# Nanobody substitutions at the interface with holo-[acyl-carrier-protein] synthase

The target is bacterial holo-[acyl-carrier-protein] synthase.

Target sequence: MILGIGTDMTEIDRIRDSIARFGDRFLHRIFTPGEIAYCLRKRASEESFAARFAAKEAAAKALGTGISRGISWQEIEVRRQPGERPTIHFTGRAAERAVAMGIAAAHLSLTHTRGMALATVIVEGPGC

Starting nanobody, numbered sequentially along the chain: QLQLVESGGGLVQPGGSLRLSCEASGSVSGIYNTAWYRQAPGKQRELVAWISSGGGIKYADSVKGRFTISRDNAKNTVYLQMNSLRPEDTAIYYCAAAKNTDRGFRLHWGKGTPVTVSS

The two are predicted to dock like this:
């Protein structure tokens, strides 16, 4: 049973501009150390950052909260194993919300085109 | 792989007590939250109580004051003490553990233990 869905689009240029204006303060406020390390190894790092920004927003929407209601950016993490699809992980208050909803699994899909990154998150409960 | 086994369910009269146990085995490291849910026939599964690795506890309003969740880390076991049981507490009780796996966030479920409150 689907318990929630969230979608978000992020302009890659907005992420680039935020990095240019605020540097490491922006990165450390939004992204986990693991996400920063991953994205900086990529040739088009700003695309990878924009995708993760979109993923965090989409996940917060799927949880029904948005980021600002006690869930922080750092509590939603995108990870990627070599050769595998990206995955989404919850800690802190985001994890507490997911448990309260009875979420059995969270699923993430990422794509980008024409300067935009798109993320979709679906959270599902136990099978019916 | 993480495995959860519930026990302690059974038949009890109204006003009685039961203690449920949820023993975790296998990949038990990294469990962030453990929770008890219940599902009555024809109803949706609902959260009853949870306990975080940091000790935070929450109860559903319908059981607050009657049920107590606790954890024994040495035994990898979470308990649900159910007092003052009512016929509406009749359900299958499931233990679930939240963990961030290599494949993402997962809530792992036990097989459930039935509880019947009837005169």
């Amino acid at each position: 049973m689907i318990l929630g869905i969230g979608t978000d689009m992020t302009e890659i240029d907005r992420i680039r501009d935020s990095i240019a204006r605020f540097g490491d303060r922006f990165l450390h406020r939004i992204f986990t150390p693991g996400e920063i390390a991953y994205c900086l190894r990529k040739r088009a790092s700003e695309e990878s950052f924009a995708a993760r920004f979109a993923a965090k927003e989409a996940a917060a929407k799927a949880l029904g909260t948005g980021i600002s209601r006690g869930i922080s950016w750092q509590e939603i993490e995108v990870r990627r194993q070599p050769g595998e699809r990206p995955t989404i992980h919850f800690t802190g208050r985001a994890a507490e919300r997911a448990v309260a909803m009875g979420i059995a699994a969270a699923h993430l899909s990422l794509t980008h085109t024409r300067g935009m990154a798109l993320a979709t998150v679906i959270v599902e409960g136990p099978g019916c | 792989q993480l495995q959860l086994v519930e026990s302690g369910g059974g038949l009890v009269q109204p006003g009685g007590s039961l203690r449920l146990s949820c023993e975790a085995s296998g990949s038990v490291s990294g469990i962030y939250n453990t929770a008890w849910y219940r599902q009555a026939p024809g109803k949706q599964r609902e959260l009853v109580a949870w306990i975080s690795s940091g000790g935070g506890i929450k109860y559903a309003d319908s059981v607050k004051g009657r049920f107590t969740i606790s954890r024994d880390n040495a035994k990898n076991t979470v308990y649900l003490q159910m007092n003052s049981l009512r016929p509406e507490d009749t359900a299958i009780y499931y233990c679930a553990a939240a963990k961030n796996t290599d494949r993402g966030f997962r809530l792992h479920w036990g097989k459930g233990t039935p509880v019947t409150v009837s005169s």

All structures and binding outcomes here come from computed models of the complex, not from measurements.

## The CDRs against the target's strands and helix

In round 1, swapping in G104K gives a far weaker predicted binder. Gly104 in CDR3 only grazes target strand residues Thr87, Ile88 and His89, and with lysine the complex cannot be modelled reliably. A long, charged side chain probably fits poorly beside this strand.

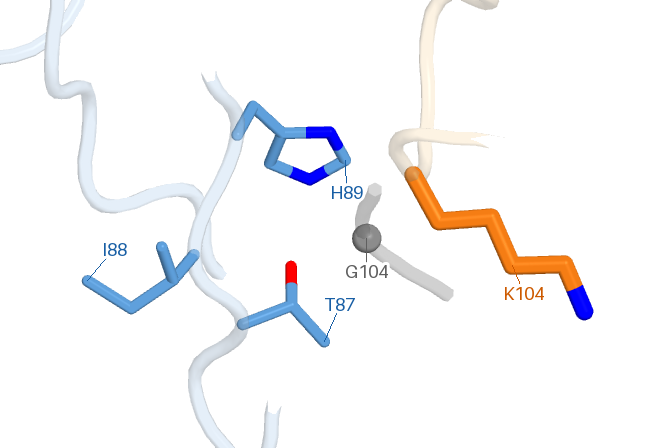
G104K near target Thr87, Ile88 and His89, with the old side chain gray, the new one orange and target residues blue. Only one of the repeated predictions is pictured each time, with dashes for its possible hydrogen bonds; the text goes by what most predictions agree on, which may be fewer bonds.

In round 2, N33I greatly improves predicted binding. Asn33 in CDR1 rests against target Val99, whereas isoleucine also reaches Ala95 and Glu96 on the same helix. A branched hydrocarbon likely suits this largely nonpolar patch better than an amide does. The variant becomes the baseline, the best design so far, on which further substitutions are made.

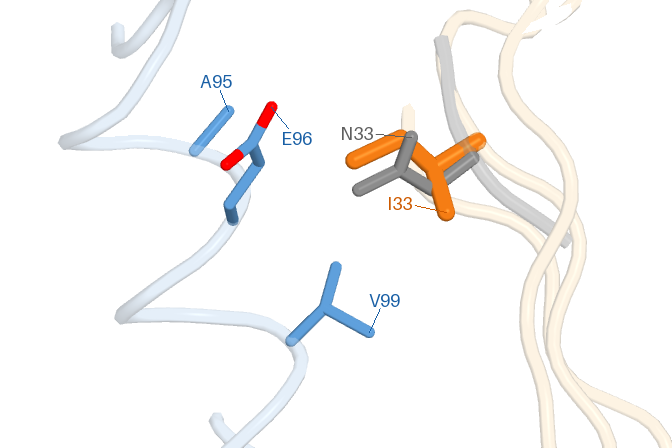
N33I beside target Ala95, Glu96 and Val99.

In round 3, L107W appears to impair modelled binding severely. Binder Leu107 lies against target Gly102, Ile103 and Ala104, sharing a backbone hydrogen bond with Ala104. The tryptophan variant has no dependable placement, perhaps because the indole is too bulky to let the backbones meet.

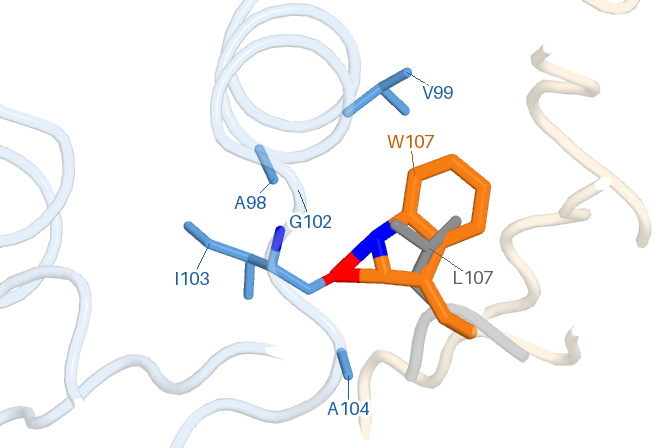
L107W with target Ala98, Val99, Gly102, Ile103 and Ala104.

Adding D102P in round 4 is expected to make binding little different. Asp102 in CDR3 brushes target Thr87, and proline makes similarly faint contact with Gln81, Thr87 and His89. The loop seems to tolerate the rigid ring here, but the baseline keeps aspartate.

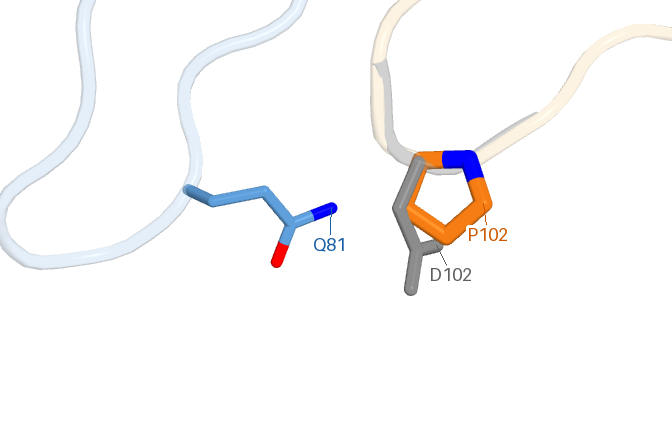
D102P near target Gln81.

With W50Y in round 5, the nanobody is predicted to bind much like the baseline. Either aromatic ring at this CDR2 position covers target Glu96 and Val99, which may be why they are interchangeable. Binder Tyr32 loses contact with target Thr91 and its hydrogen bond to Gly92, and binder Phe105 leaves target Ala95, without evident cost. Trp50 stays.

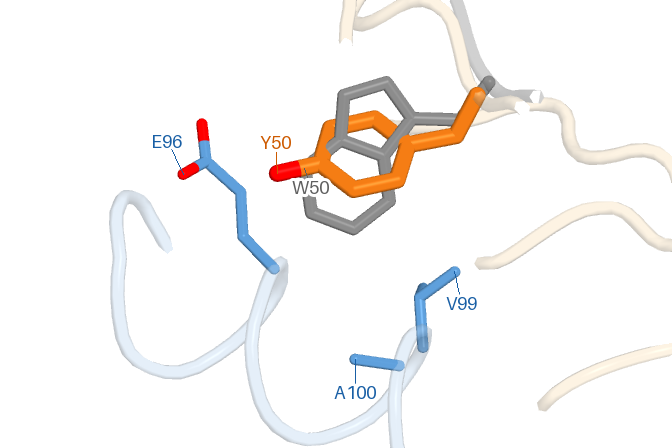
W50Y beside target Glu96, Val99 and Ala100.

In round 6, G104P sharply weakens predicted binding. Glycine's light contact with target Thr87 to His89 gives way to a complex with no credible arrangement. Proline restricts the backbone and lacks an amide hydrogen, so it may distort CDR3 just where binder Phe105 pairs with the target's backbone.

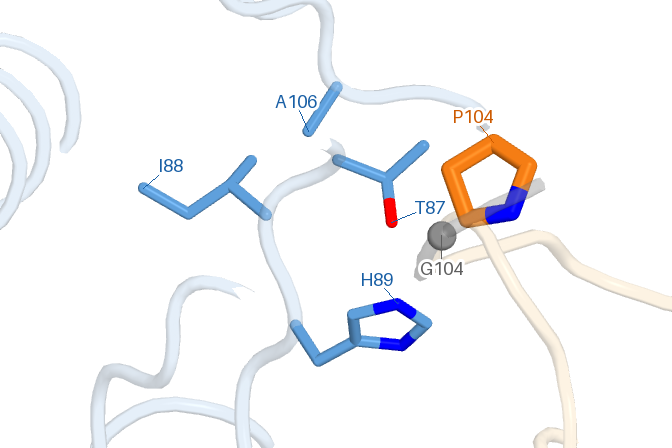
G104P with target Thr87, Ile88, His89 and Ala106.

## CDR1 and the nonpolar surface around the target helix

In round 7, Y32W appears to impair binding in the model. Binder Tyr32 sits against target Thr91, Gly92 and Ala95 and hydrogen-bonds to the Gly92 backbone, while tryptophan keeps only the Thr91 contact. The larger ring, which has no hydroxyl, probably matches this junction of loop and helix less well.

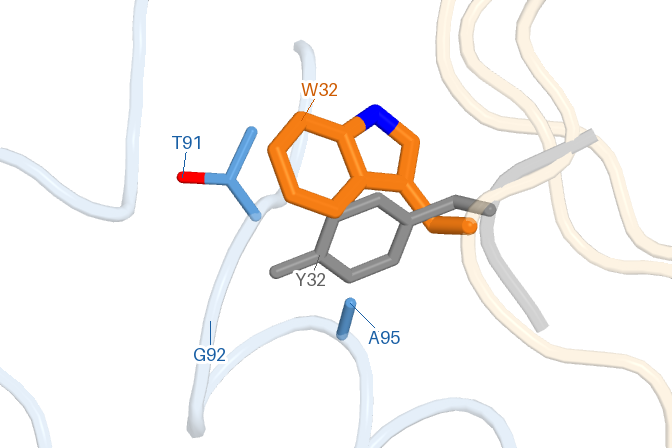
Y32W beside target Thr91, Gly92 and Ala95.

Adding I33L+A35K+G104R in round 8 is expected to make binding far weaker. In the baseline, binder Ile33 covers target Ala95, Glu96 and Val99, binder Ala35 just reaches that valine, and binder Gly104 skirts the target strand. The variant cannot be placed with confidence. Either long cationic side chain could crowd the interface, but no single substitution can be blamed, and none is kept.

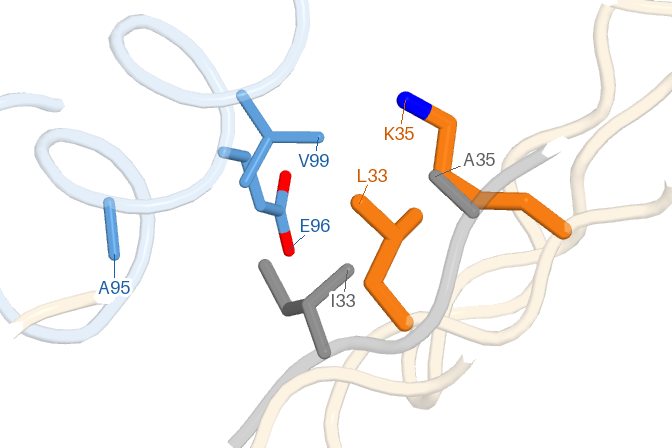
I33L+A35K with target Ala95, Glu96 and Val99.

In round 9, swapping in F105S leaves a much weaker predicted binder. Phe105 in CDR3 nestles among target Phe90, Ala95, Ala98 and Ile103, and its backbone hydrogen-bonds to those of target Ile88 and Ala106. Serine yields no trustworthy complex, presumably because a small polar group leaves this hydrophobic pocket empty.

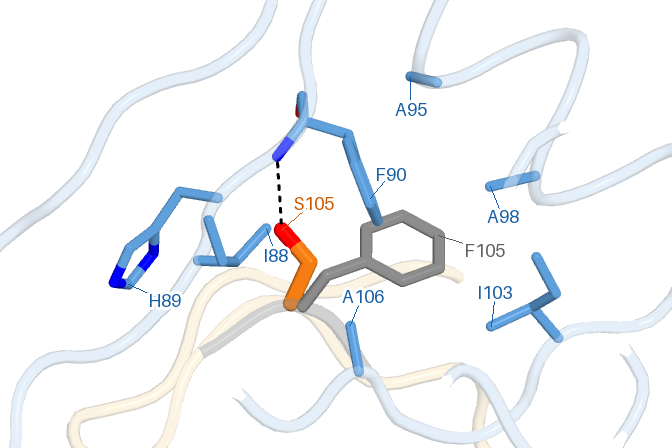
F105S among target Ile88, Phe90, Ala95, Ala98, Ile103 and Ala106.

## CDR3 along the target strands, and the flanking loops

In round 10, R106Y weakens predicted binding. Binder Arg106 leans on target Ala105, whereas tyrosine only skims Ala104 and Ala105. Framework Leu47 of the binder also loses contact with target Ala100. Arginine's flexible chain may follow this surface better than a rigid ring can.

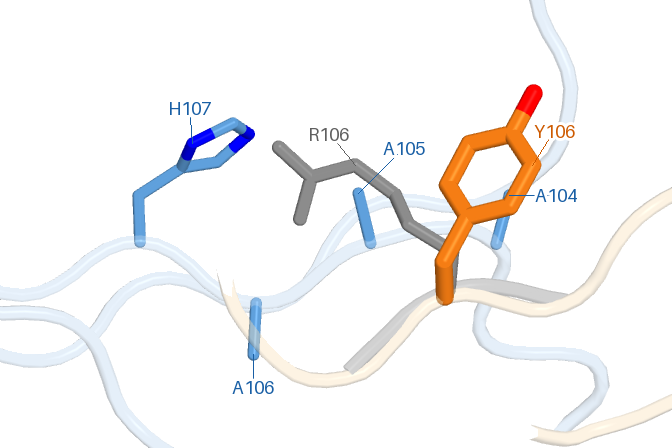
R106Y beside target Ala104, Ala105, Ala106 and His107.

In round 11, R103H appears to have essentially no effect on modelled binding. Both residues make only marginal contact with target Thr87, suggesting that this binder side chain contributes little. The baseline still carries N33I alone.

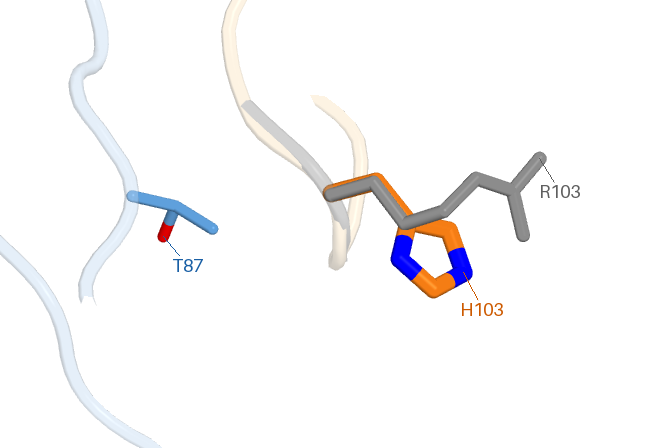
R103H near target Thr87.

Adding G104N in round 12 is predicted to make binding tighter. Where glycine hardly engaged the target, asparagine settles against Thr87 and hydrogen-bonds to the Ala106 backbone. A compact, neutral amide seems able to use a space that suits neither lysine nor proline.

Other contacts shift as well. Binder Tyr32 trades target Thr91 and the Gly92 hydrogen bond for His89 and a bond to the Phe90 backbone. Binder Arg45 gains target Pro126, and binder Ile33 loses target Glu96. The baseline is now N33I+G104N.

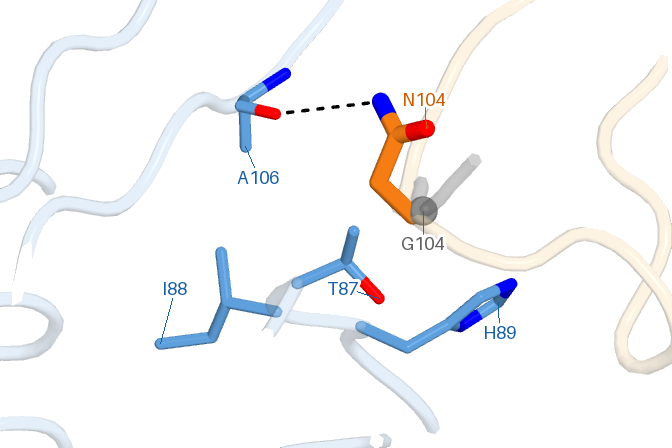
G104N with target Thr87, Ile88, His89 and Ala106.

With F105I in round 13, the nanobody ends up a far weaker predicted binder. Phenylalanine occupies the pocket lined by target Phe90, Ala95, Ala98 and Ile103, but with isoleucine no reliable binding mode emerges. Hydrophobicity alone seems insufficient, as the shorter, branched side chain lacks the reach and flat face of a ring.

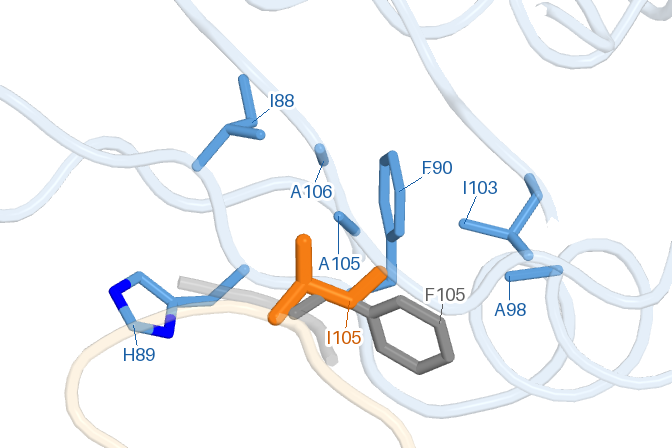
F105I among target Ile88, Phe90, Ala98, Ile103 and Ala106.

In round 14, D102Q greatly weakens predicted binding. Binder residue 102 keeps the backbone hydrogen bond to target Arg79 that it has in this baseline. However, binder Asn104 loses its bond to target Ala106 and binder Arg106 leaves target Ala105, while binder Ile33 regains target Glu96. A shift in CDR3 may be responsible, though the contacts do not fully explain so large a drop. Proline also removed the charge, on an earlier baseline, without a penalty.

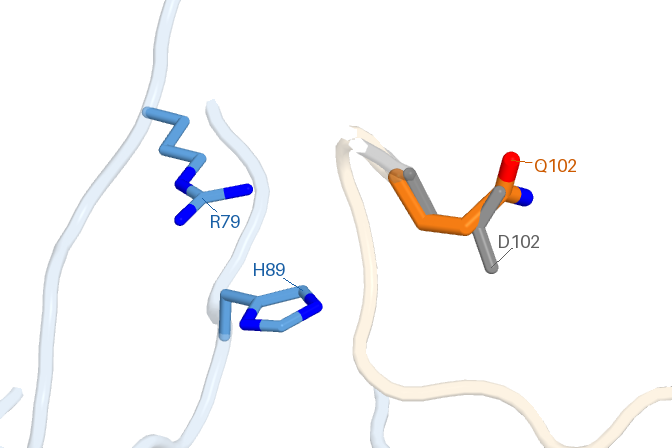
D102Q near target Arg79 and His89.

In round 15, Y32L+G56R+N104G appears to improve modelled binding. Gly56 in CDR2 has no consistent partner, whereas arginine lies along target Arg93 and Glu96 and forms a salt bridge with the glutamate, despite the like charge of Arg93 nearby. Binder Leu32 only grazes target Phe90 and Ala95, and the return to Gly104 gives up asparagine's packing and hydrogen bond.

Elsewhere, binder Asn100 gains target His89 and a bond to the Phe90 backbone, and binder Ile33 recovers target Glu96. Binder Arg45 leaves target Pro126, and the backbones of binder Lys99 and Asn100 lose their bonds to target His89 and Arg79, respectively. The salt bridge is a plausible contributor, but no variant isolates it. All three substitutions enter the baseline.

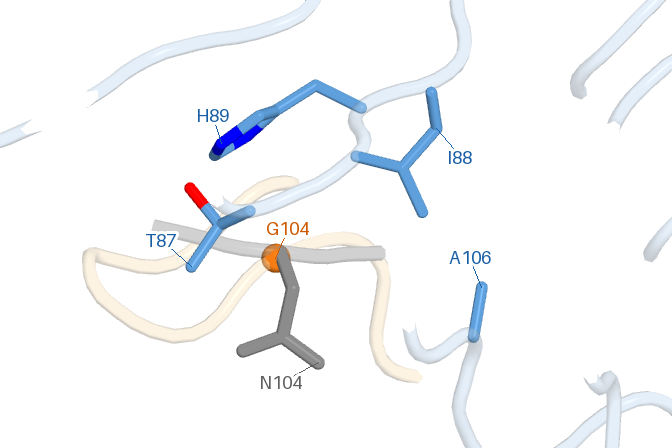
N104G with target Thr87, Ile88, His89 and Ala106.

Adding G104F in round 16 is expected to make binding much weaker. Of the target strand residues that glycine approached, phenylalanine brushes only His89. Binder Phe105 loses its backbone pairing with target Ile88, and binder Arg106 loses target Ala105. Binder Arg103 gains a salt bridge to target Glu84 and a backbone hydrogen bond to Thr87, but these do not compensate. The ring probably pushes CDR3 away from the strand.

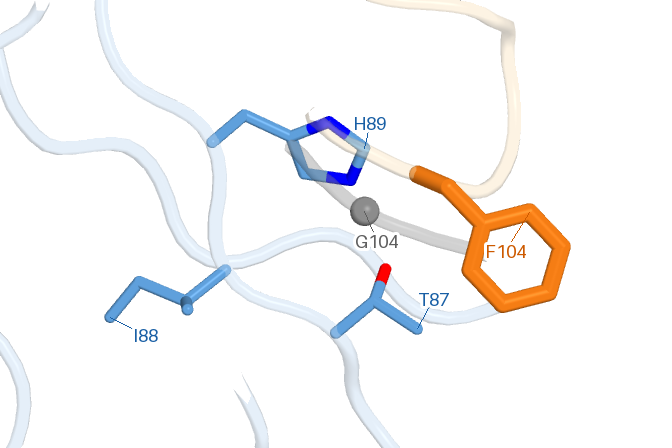
G104F beside target Thr87, Ile88 and His89.

In round 17, swapping in F105W produces a stronger predicted binder. Tryptophan retains phenylalanine's contacts with target Phe90, Ala95, Ala98 and Ile103, extends to Val99 and Ala105, and hydrogen-bonds to the Ile103 backbone. Backbone pairing with target Ile88 persists, although that with Ala106 is lost. The indole likely fills the pocket more completely while supplying a hydrogen-bond donor, and it is kept.

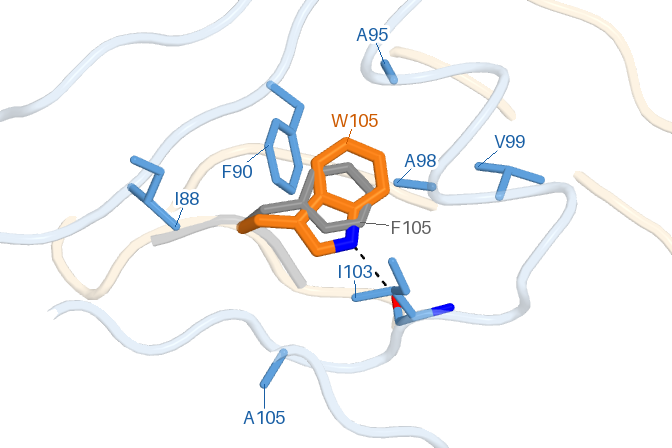
F105W among target Ile88, Phe90, Ala95, Ala98, Val99, Ile103 and Ala105.

## The interface as a whole

The best design differs from the start by Y32L+N33I+G56R+F105W. Its predicted binding is far better than the start's, and its interface is modelled with confidence.

Final sequence: QLQLVESGGGLVQPGGSLRLSCEASGSVSGILITAWYRQAPGKQRELVAWISSGGRIKYADSVKGRFTISRDNAKNTVYLQMNSLRPEDTAIYYCAAAKNTDRGWRLHWGKGTPVTVSS

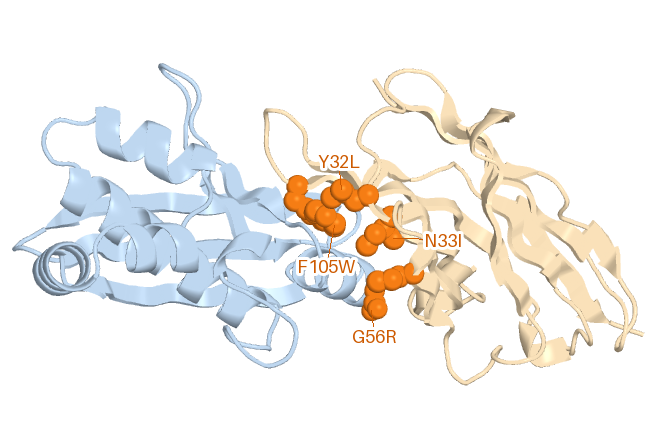
The whole final complex, with the target pale blue, the binder pale orange and side chains that differ from the start as orange spheres.

The predictions favor a large aromatic residue at binder position 105, preferably tryptophan, in the pocket between target Phe90 and Ile103, with the CDR3 backbone hydrogen-bonded to target Ile88 and Ala104. Over the helix around target Val99, they favor nonpolar isoleucine at binder position 33 and an aromatic ring at 50. Binder Arg56 opposite target Glu96 is supported only as part of a combination, as is binder Leu32. Binder Arg106 and Leu107 are worth retaining, while Tyr37, Leu47, Asn100 and Trp109 supply further contacts that are untested by substitution.

At binder position 104, the models accept glycine and, in a direct comparison, prefer asparagine, but they disfavor lysine, proline and phenylalanine. They also argue against serine or isoleucine at 105, tryptophan at 32 or 107, tyrosine at 106 and, at least alongside Asn104, glutamine at 102.